The target was the lipoic acid-binding regulatory protein from Planctomycetota.

Target sequence: MNSGLPNIELLESTHNFPCRYTFKAIGESNDHFVGRVLSAVKASLDESMEPSFSTRATTAGRHICVTIEPDVQNAEHVLSIYRELQQVEGLVMLF

Starting minibinder: QFDANDEEFLLLVYDALKDKYKNHPSFFNMFKSEKSIREFAKQYTKDEKFIDKFVYMVKKVMSQ

Predicted starting complex, target first:
């Protein structure tokens, strides 16, 4: 289900593009998930861009949140990244 | 009441939202009512057990 994607008008009214945009991808904690999230975001970025990212796992290590903050050009760019991220195996929640 | 694993997951979710919206103080005003918290959670999941747990956690943290 792809509900929860922000609409373009809301993105345009709340952001001054180009800007940095924060994605939060929460999923099962393993190295492959983090790599898949980074790859999904990079697929929509210029080859030379290296977005900052960080991770936080639960104490028991069952879940991990990957925070990625790429520079985005416009609302359509944000939505393209959301669509890539929605397809990542192991994704539980995306904000 | 949650077990420890449920609580850790919900805290991870709450911390992620708090960090993402830290520069949007109106986001937290939306969370002053149970109805608004519930409607927010419904944008991301239809799992009613998760929604109930999320509402409980947000209300607990926001009341401090």
């Amino acid at each position: 289900m792809n509900s929860g994607l922000p609409n373009i008008e809301l993105l345009e009214s709340t952001h001054n593009f180009p800007c940095r945009y924060t994605f939060k991808a929460i999923g099962e904690s393993n190295d492959h998930f983090v790599g898949r999230v980074l790859s999904a975001v990079k697929a929509s970025l210029d080859e030379s861009m290296e977005p900052s990212f960080s991770t936080r796992a639960t104490t028991a290590g069952r879940h991990i949140c990957v925070t990625i903050e790429p520079d985005v050009q416009n609302a359509e760019h944000v939505l393209s990244i959301y669509r890539e991220l929605q397809q990542v195996e192991g994704l539980v929640m995306l904000f | 009441q949650f077990d420890a694993n449920d609580e850790e997951f919900l805290l991870l979710v709450y911390d992620a939202l708090k960090d993402k919206y830290k520069n949007h103080p109106s986001f937290f005003n939306m969370f002053k009512s149970e109805k608004s918290i519930r409607e927010f959670a419904k944008q991301y999941t239809k799992d009613e057990k998760f929604i109930d747990k999320f509402v409980y956690m947000v209300k607990k943290v926001m009341s401090q």

Nothing was assayed; every structure and every effect on binding was predicted by a model.

Candidate 1 was N5→D + L11→K, and its predicted affinity was about that of the starting design, which remained the incumbent. Binder N5, in a loop, had rested against target R62. D5 made no lasting contact despite its complementary charge, and position 11 in helix 1 engaged the target with neither side chain.

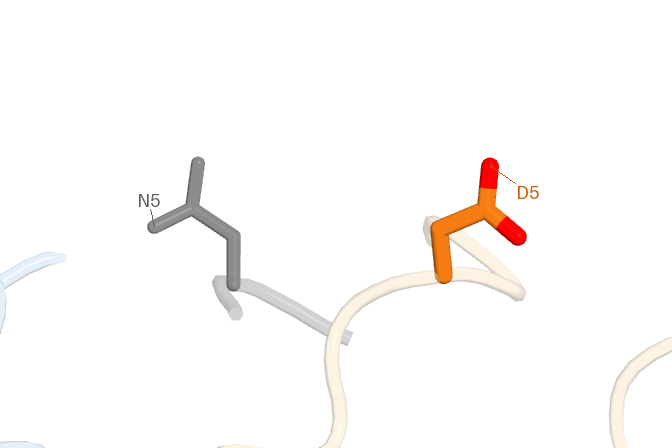
N5→D, with the old binder laid onto the new pose, the old side chain gray and the new one orange; target residues, blue in close-ups, were too distant to draw. Each close-up shows one of several predicted models, with close polar atoms joined by dashes; the description keeps to bonds found in a majority of the models.

According to the prediction, N5→R made the binder no better or worse at holding the target. R5 still lay against target R62, and bringing the two positive charges together had no evident cost.

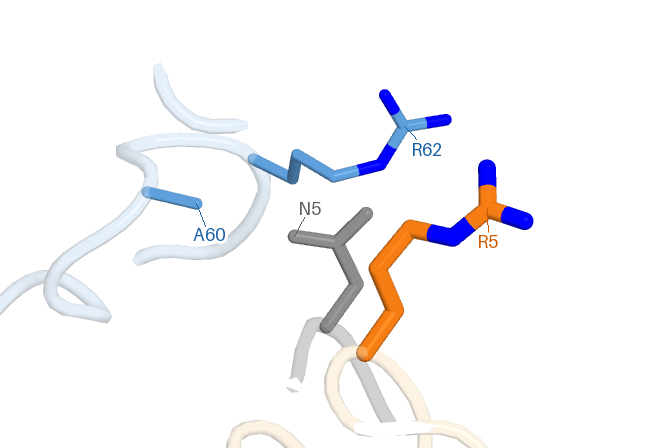
N5→R beside target A60 and R62.

The D19→W candidate was a far weaker predicted binder than the incumbent. D19, in helix 1, had formed a salt bridge with target K24. The variant could not be placed reliably, but trading that charge pair for a bulky neutral ring was a plausible cause.

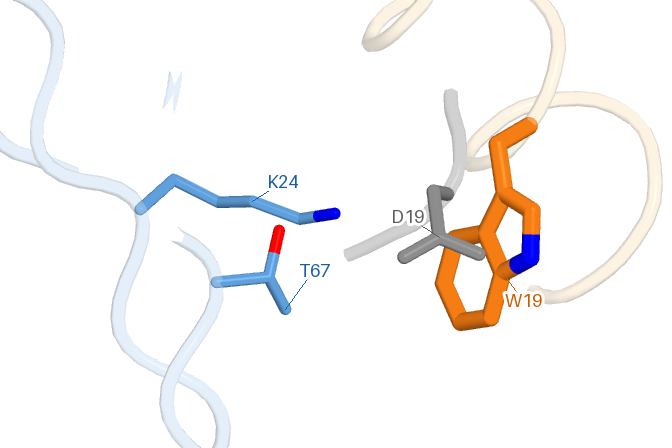
D19→W laid onto the earlier design's pose, with target K24 and T67.

With N5→E + V13→I, computed affinity was roughly maintained. E5 formed a salt bridge with target R62 and hydrogen bonds to T58 and H63, while I13 touched target I26, M93 and F95 as valine had. Binder E8, F9 and L12 each lost a contact, perhaps offsetting the gains. Neither swap was kept.

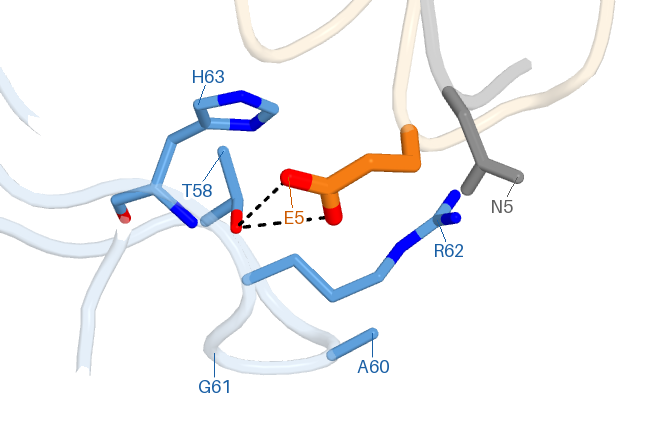
N5→E with target T58, A60, G61, R62 and H63.

L12→Y + L17→I was predicted to loosen the binder's hold. L12 had sat against target strand residues R56, T58, H63, I64 and C65, and L17 against target F95. A larger polar ring or a β-branched side chain may have fitted poorly, but the pose was uncertain and neither swap was tried alone.

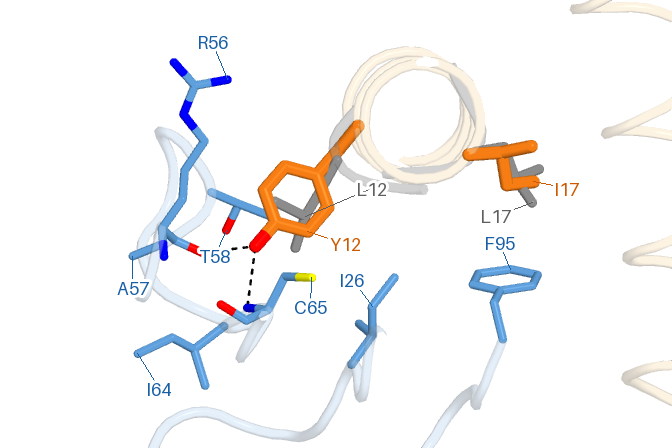
L12→Y + L17→I with target I26, R56, T58, I64, C65 and F95.

Set against the incumbent, A16→K was a much weaker binder in the model. A16 had packed against target K24. No dependable pose emerged, so crowding by the longer side chain and repulsion from K24 were only inferences.

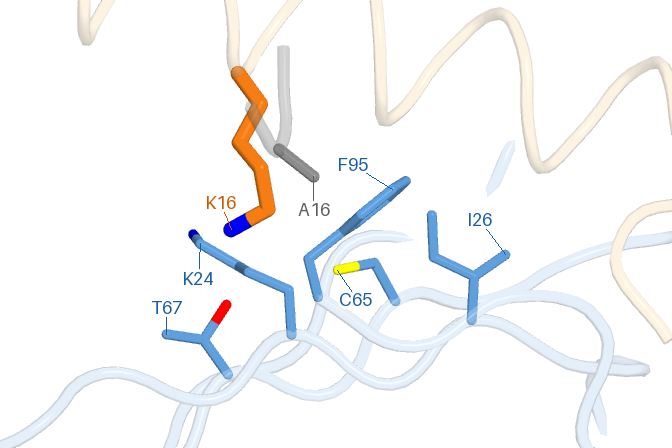
A16→K laid onto the earlier design's pose, with target K24, I26, C65, T67 and F95.

The L17→P candidate's predicted affinity fell sharply, and its pose was unresolved. Proline lacks a backbone NH, so it probably distorted helix 1 as well as removing the leucine that met target F95.

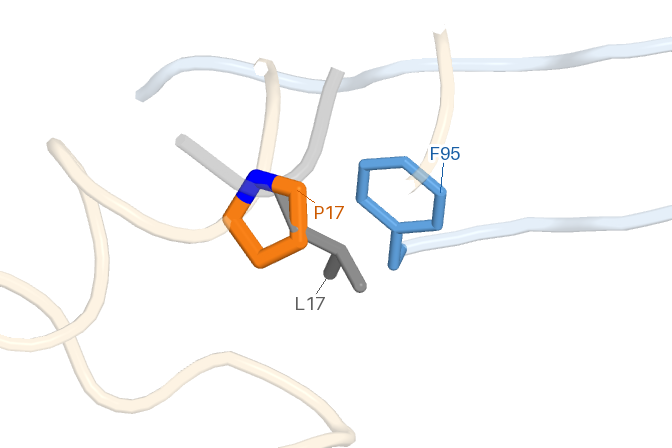
L17→P beside target F95.

According to the prediction, K20→I made the binder far better at holding the target, and it became the incumbent. K20, in helix 1, had hydrogen-bonded to target Y82 and the backbone of T22 and F95. I20 gave up those bonds and packed against target T22, K24 and F95. The pose shifted, bringing binder Q1, F2 and H24 to target H63, M93 and Y21, respectively. A nonpolar side chain may have suited this spot by avoiding a partly buried positive charge next to target K24.

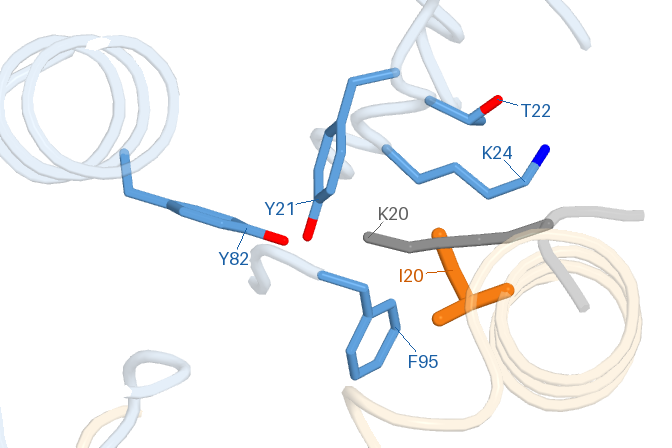
K20→I with target Y21, T22, K24, Y82 and F95.

F27→I + F40→L + F54→S was modelled as a far weaker binder than the incumbent. These phenylalanines, in helices 2, 3 and 4, had all touched target F95. I27 met target Y21 and T22 instead, L40 kept F95 but lost target G4 and M93, and S54 had no stable partner. Stripping aromatic cover from this hydrophobic patch likely hurt, though no single swap could be blamed.

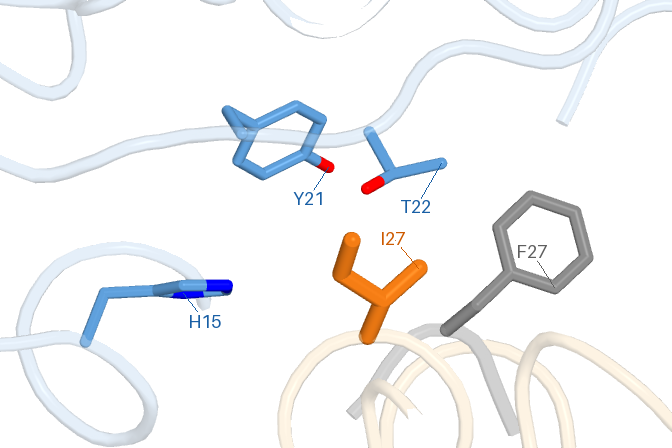
F27→I, with the old binder laid onto the new pose, beside target H15, Y21 and T22.

For D15→E + I20→K + M30→Q, expected affinity decreased. E15 stayed against target R56 but lost the salt bridge, and Q30 gave up methionine's contacts with target G4, L5 and P6. K20 regained its hydrogen bonds and the pose shifted. The result fitted the earlier preference for I20, although all three swaps could have contributed.

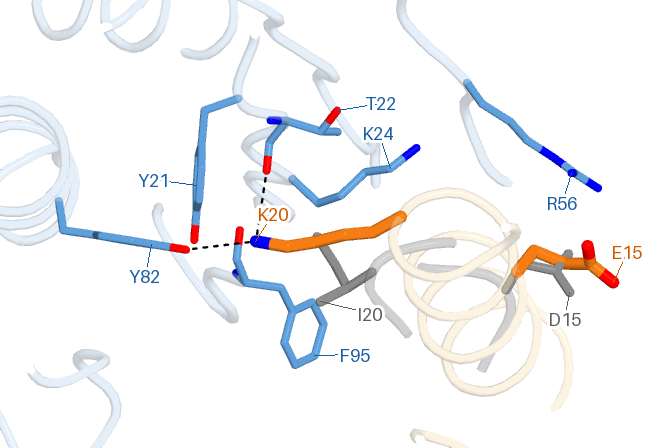
I20→K + D15→E with target Y21, T22, K24, R56, Y82 and F95.

D6→G + L12→F + F54→M left the binder far worse at holding the target in the prediction. G6 lost glancing contacts with target R62 and H63, and M54 kept target M93 but not F95. F12 retained leucine's partners and added target I26 and A57, while binder V13 came away from target F95. The ring at 12 may have displaced helix 1, or thinner cover on F95 may have mattered more.

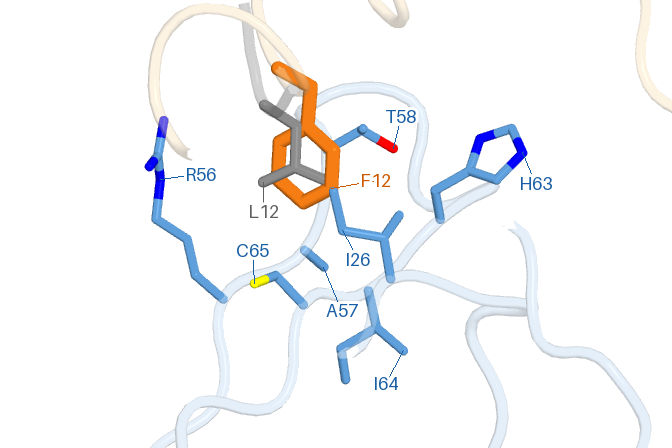
L12→F with target I26, R56, A57, T58, H63, I64 and C65.

The F9→L + V13→I candidate was a stronger predicted binder and replaced the incumbent. L9 kept target H63 and V92, while I13, larger than valine by a carbon, gained target I26 and kept M93, though it missed F95 in this pose. The pair may have seated helix 1 more snugly. V13→I had brought no gain alongside N5→E on the starting design, so it could not be credited alone.

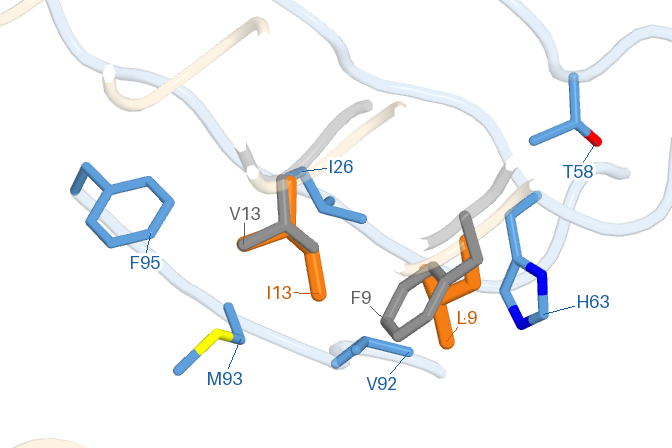
F9→L + V13→I with target I26, T58, H63, V92, M93 and F95.

With H24→Q + M30→I + F40→Y, computed affinity increased, and all three swaps were carried forward. Loop residue Q24 spread across target H15, Y21 and T22 and hydrogen-bonded to the T22 backbone, while binder S26 gained a hydrogen bond to H15. Y40 kept its ring on target G4 and F95 and added a hydrogen bond to the L94 backbone. I30 retained only target P6. The new polar contacts were a plausible source of the gain.

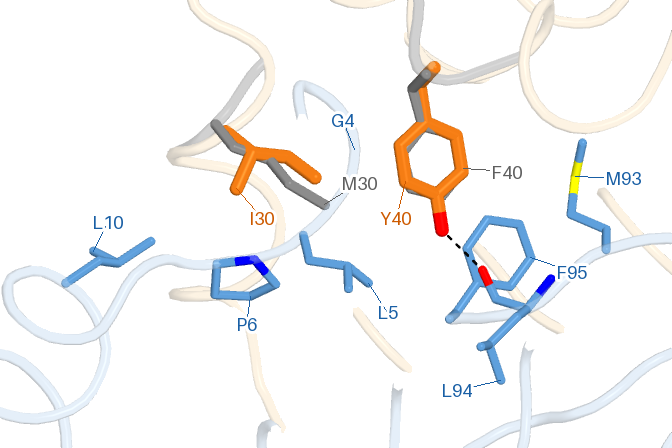
M30→I + F40→Y with target G4, L5, P6, L10, M93, L94 and F95.

F27→Y + Y44→W was predicted to weaken the binder's hold. Y27 kept target P6 and F95, and W44, in helix 3, added target L91 to V92, M93 and L94. These local contacts did not explain the decline. Elsewhere, binder I13 and A16 lost target F95, and S26 lost its hydrogen bond to target H15.

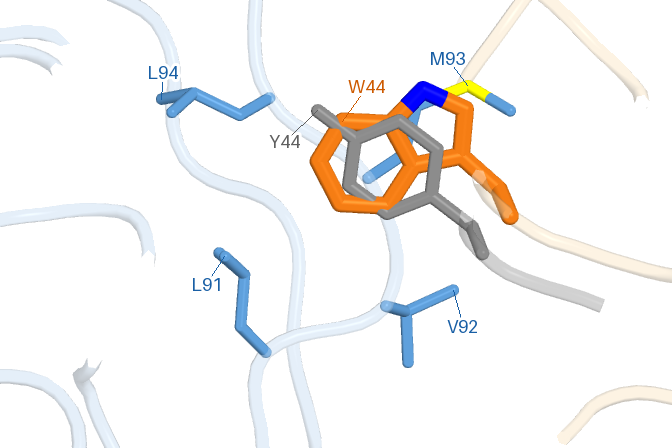
Y44→W with target L91, V92, M93 and L94.

Compared with the incumbent, L9→G + A16→E + F50→W was a weaker binder in the model. E16 formed salt bridges with target K24 and R56, and W50 stayed on target M93, but G9 lost target V92 and only grazed T58 and H63. Lost packing and glycine's poor helix propensity may have outweighed the new charge pairs, or the larger residues at 16 and 50 may have fitted badly.

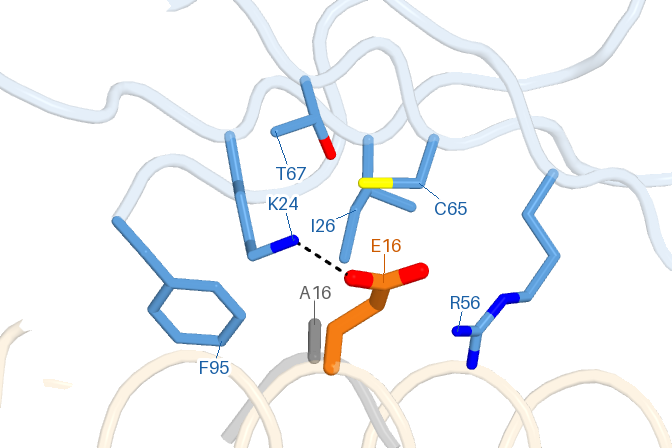
A16→E with target K24, I26, R56, C65, T67 and F95.

The E8→F candidate's predicted affinity was essentially unchanged, so the incumbent stayed. E8, in helix 1, had hydrogen-bonded to the backbone of target T59 and A60. F8 lay against target T58, T59 and A60, and binder D6 lost its salt bridge to target R62. Ring packing apparently made up for the lost polar contacts.

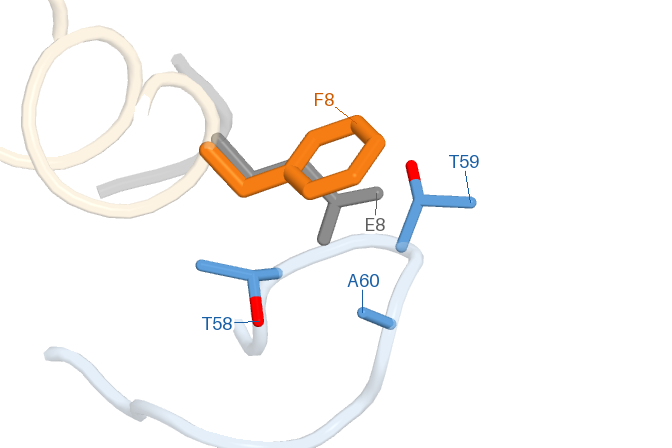
E8→F with target T58, T59 and A60.

According to the prediction, L9→D + Q24→N made the binder worse at holding the target. D9 hydrogen-bonded to target H63 but no longer packed on it or V92, and binder I13 lost target I26 and F95. The shorter N24 hydrogen-bonded to target H15 and Y21 but let go of T22. At both positions, new hydrogen bonds seemed a poor substitute for packing.

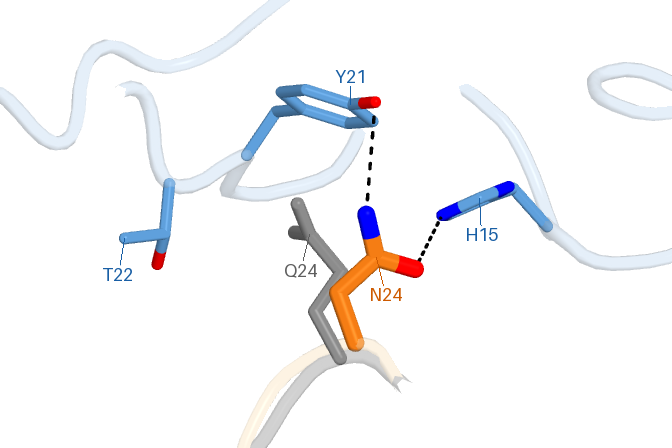
Q24→N with target H15, Y21 and T22.

The best design carried F9→L + V13→I + K20→I + H24→Q + M30→I + F40→Y. It was predicted to bind far better than the start, with a confidently modelled interface.

Final sequence: QFDANDEELLLLIYDALKDIYKNQPSFFNIFKSEKSIREYAKQYTKDEKFIDKFVYMVKKVMSQ

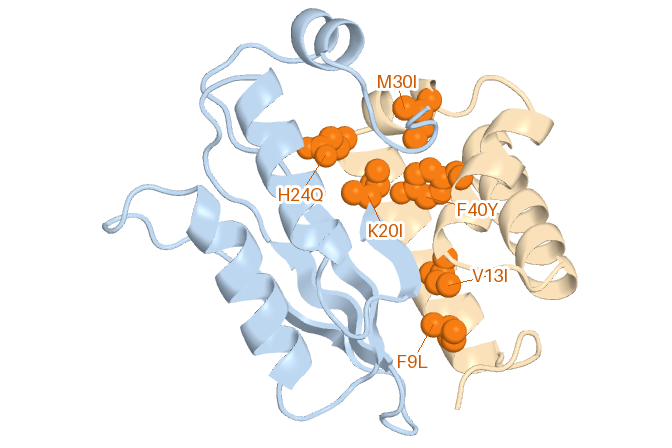
The whole final complex, with the target pale blue, the binder pale orange and side chains that differ from the start as orange spheres.

The predictions favored an aliphatic face on binder helix 1, made of L9, L12, I13, a small A16 and L17, laid across the target strands bearing I26, H63, C65, V92, M93 and F95. The clearest single gain came from isoleucine instead of lysine at binder position 20, beside target K24. Binder D15 and D19 supplied acidic partners for target R56 and K24. On the less direct evidence of combined swaps, the predictions also favored aromatic rings at binder positions 27, 40 and 54 around target F95, with Y40 and Q24 hydrogen-bonding to the target backbone. Binder positions 5 and 8 tolerated the swaps tried.

Single swaps argued against lysine at binder position 16, proline at 17 and tryptophan at 19. Combined swaps cast doubt on glycine or aspartate at 9, aromatic rings at 12, and enlarging the rings at 27 and 44. Added salt bridges and hydrogen bonds did not reliably improve predicted binding when hydrophobic packing was lost along the way.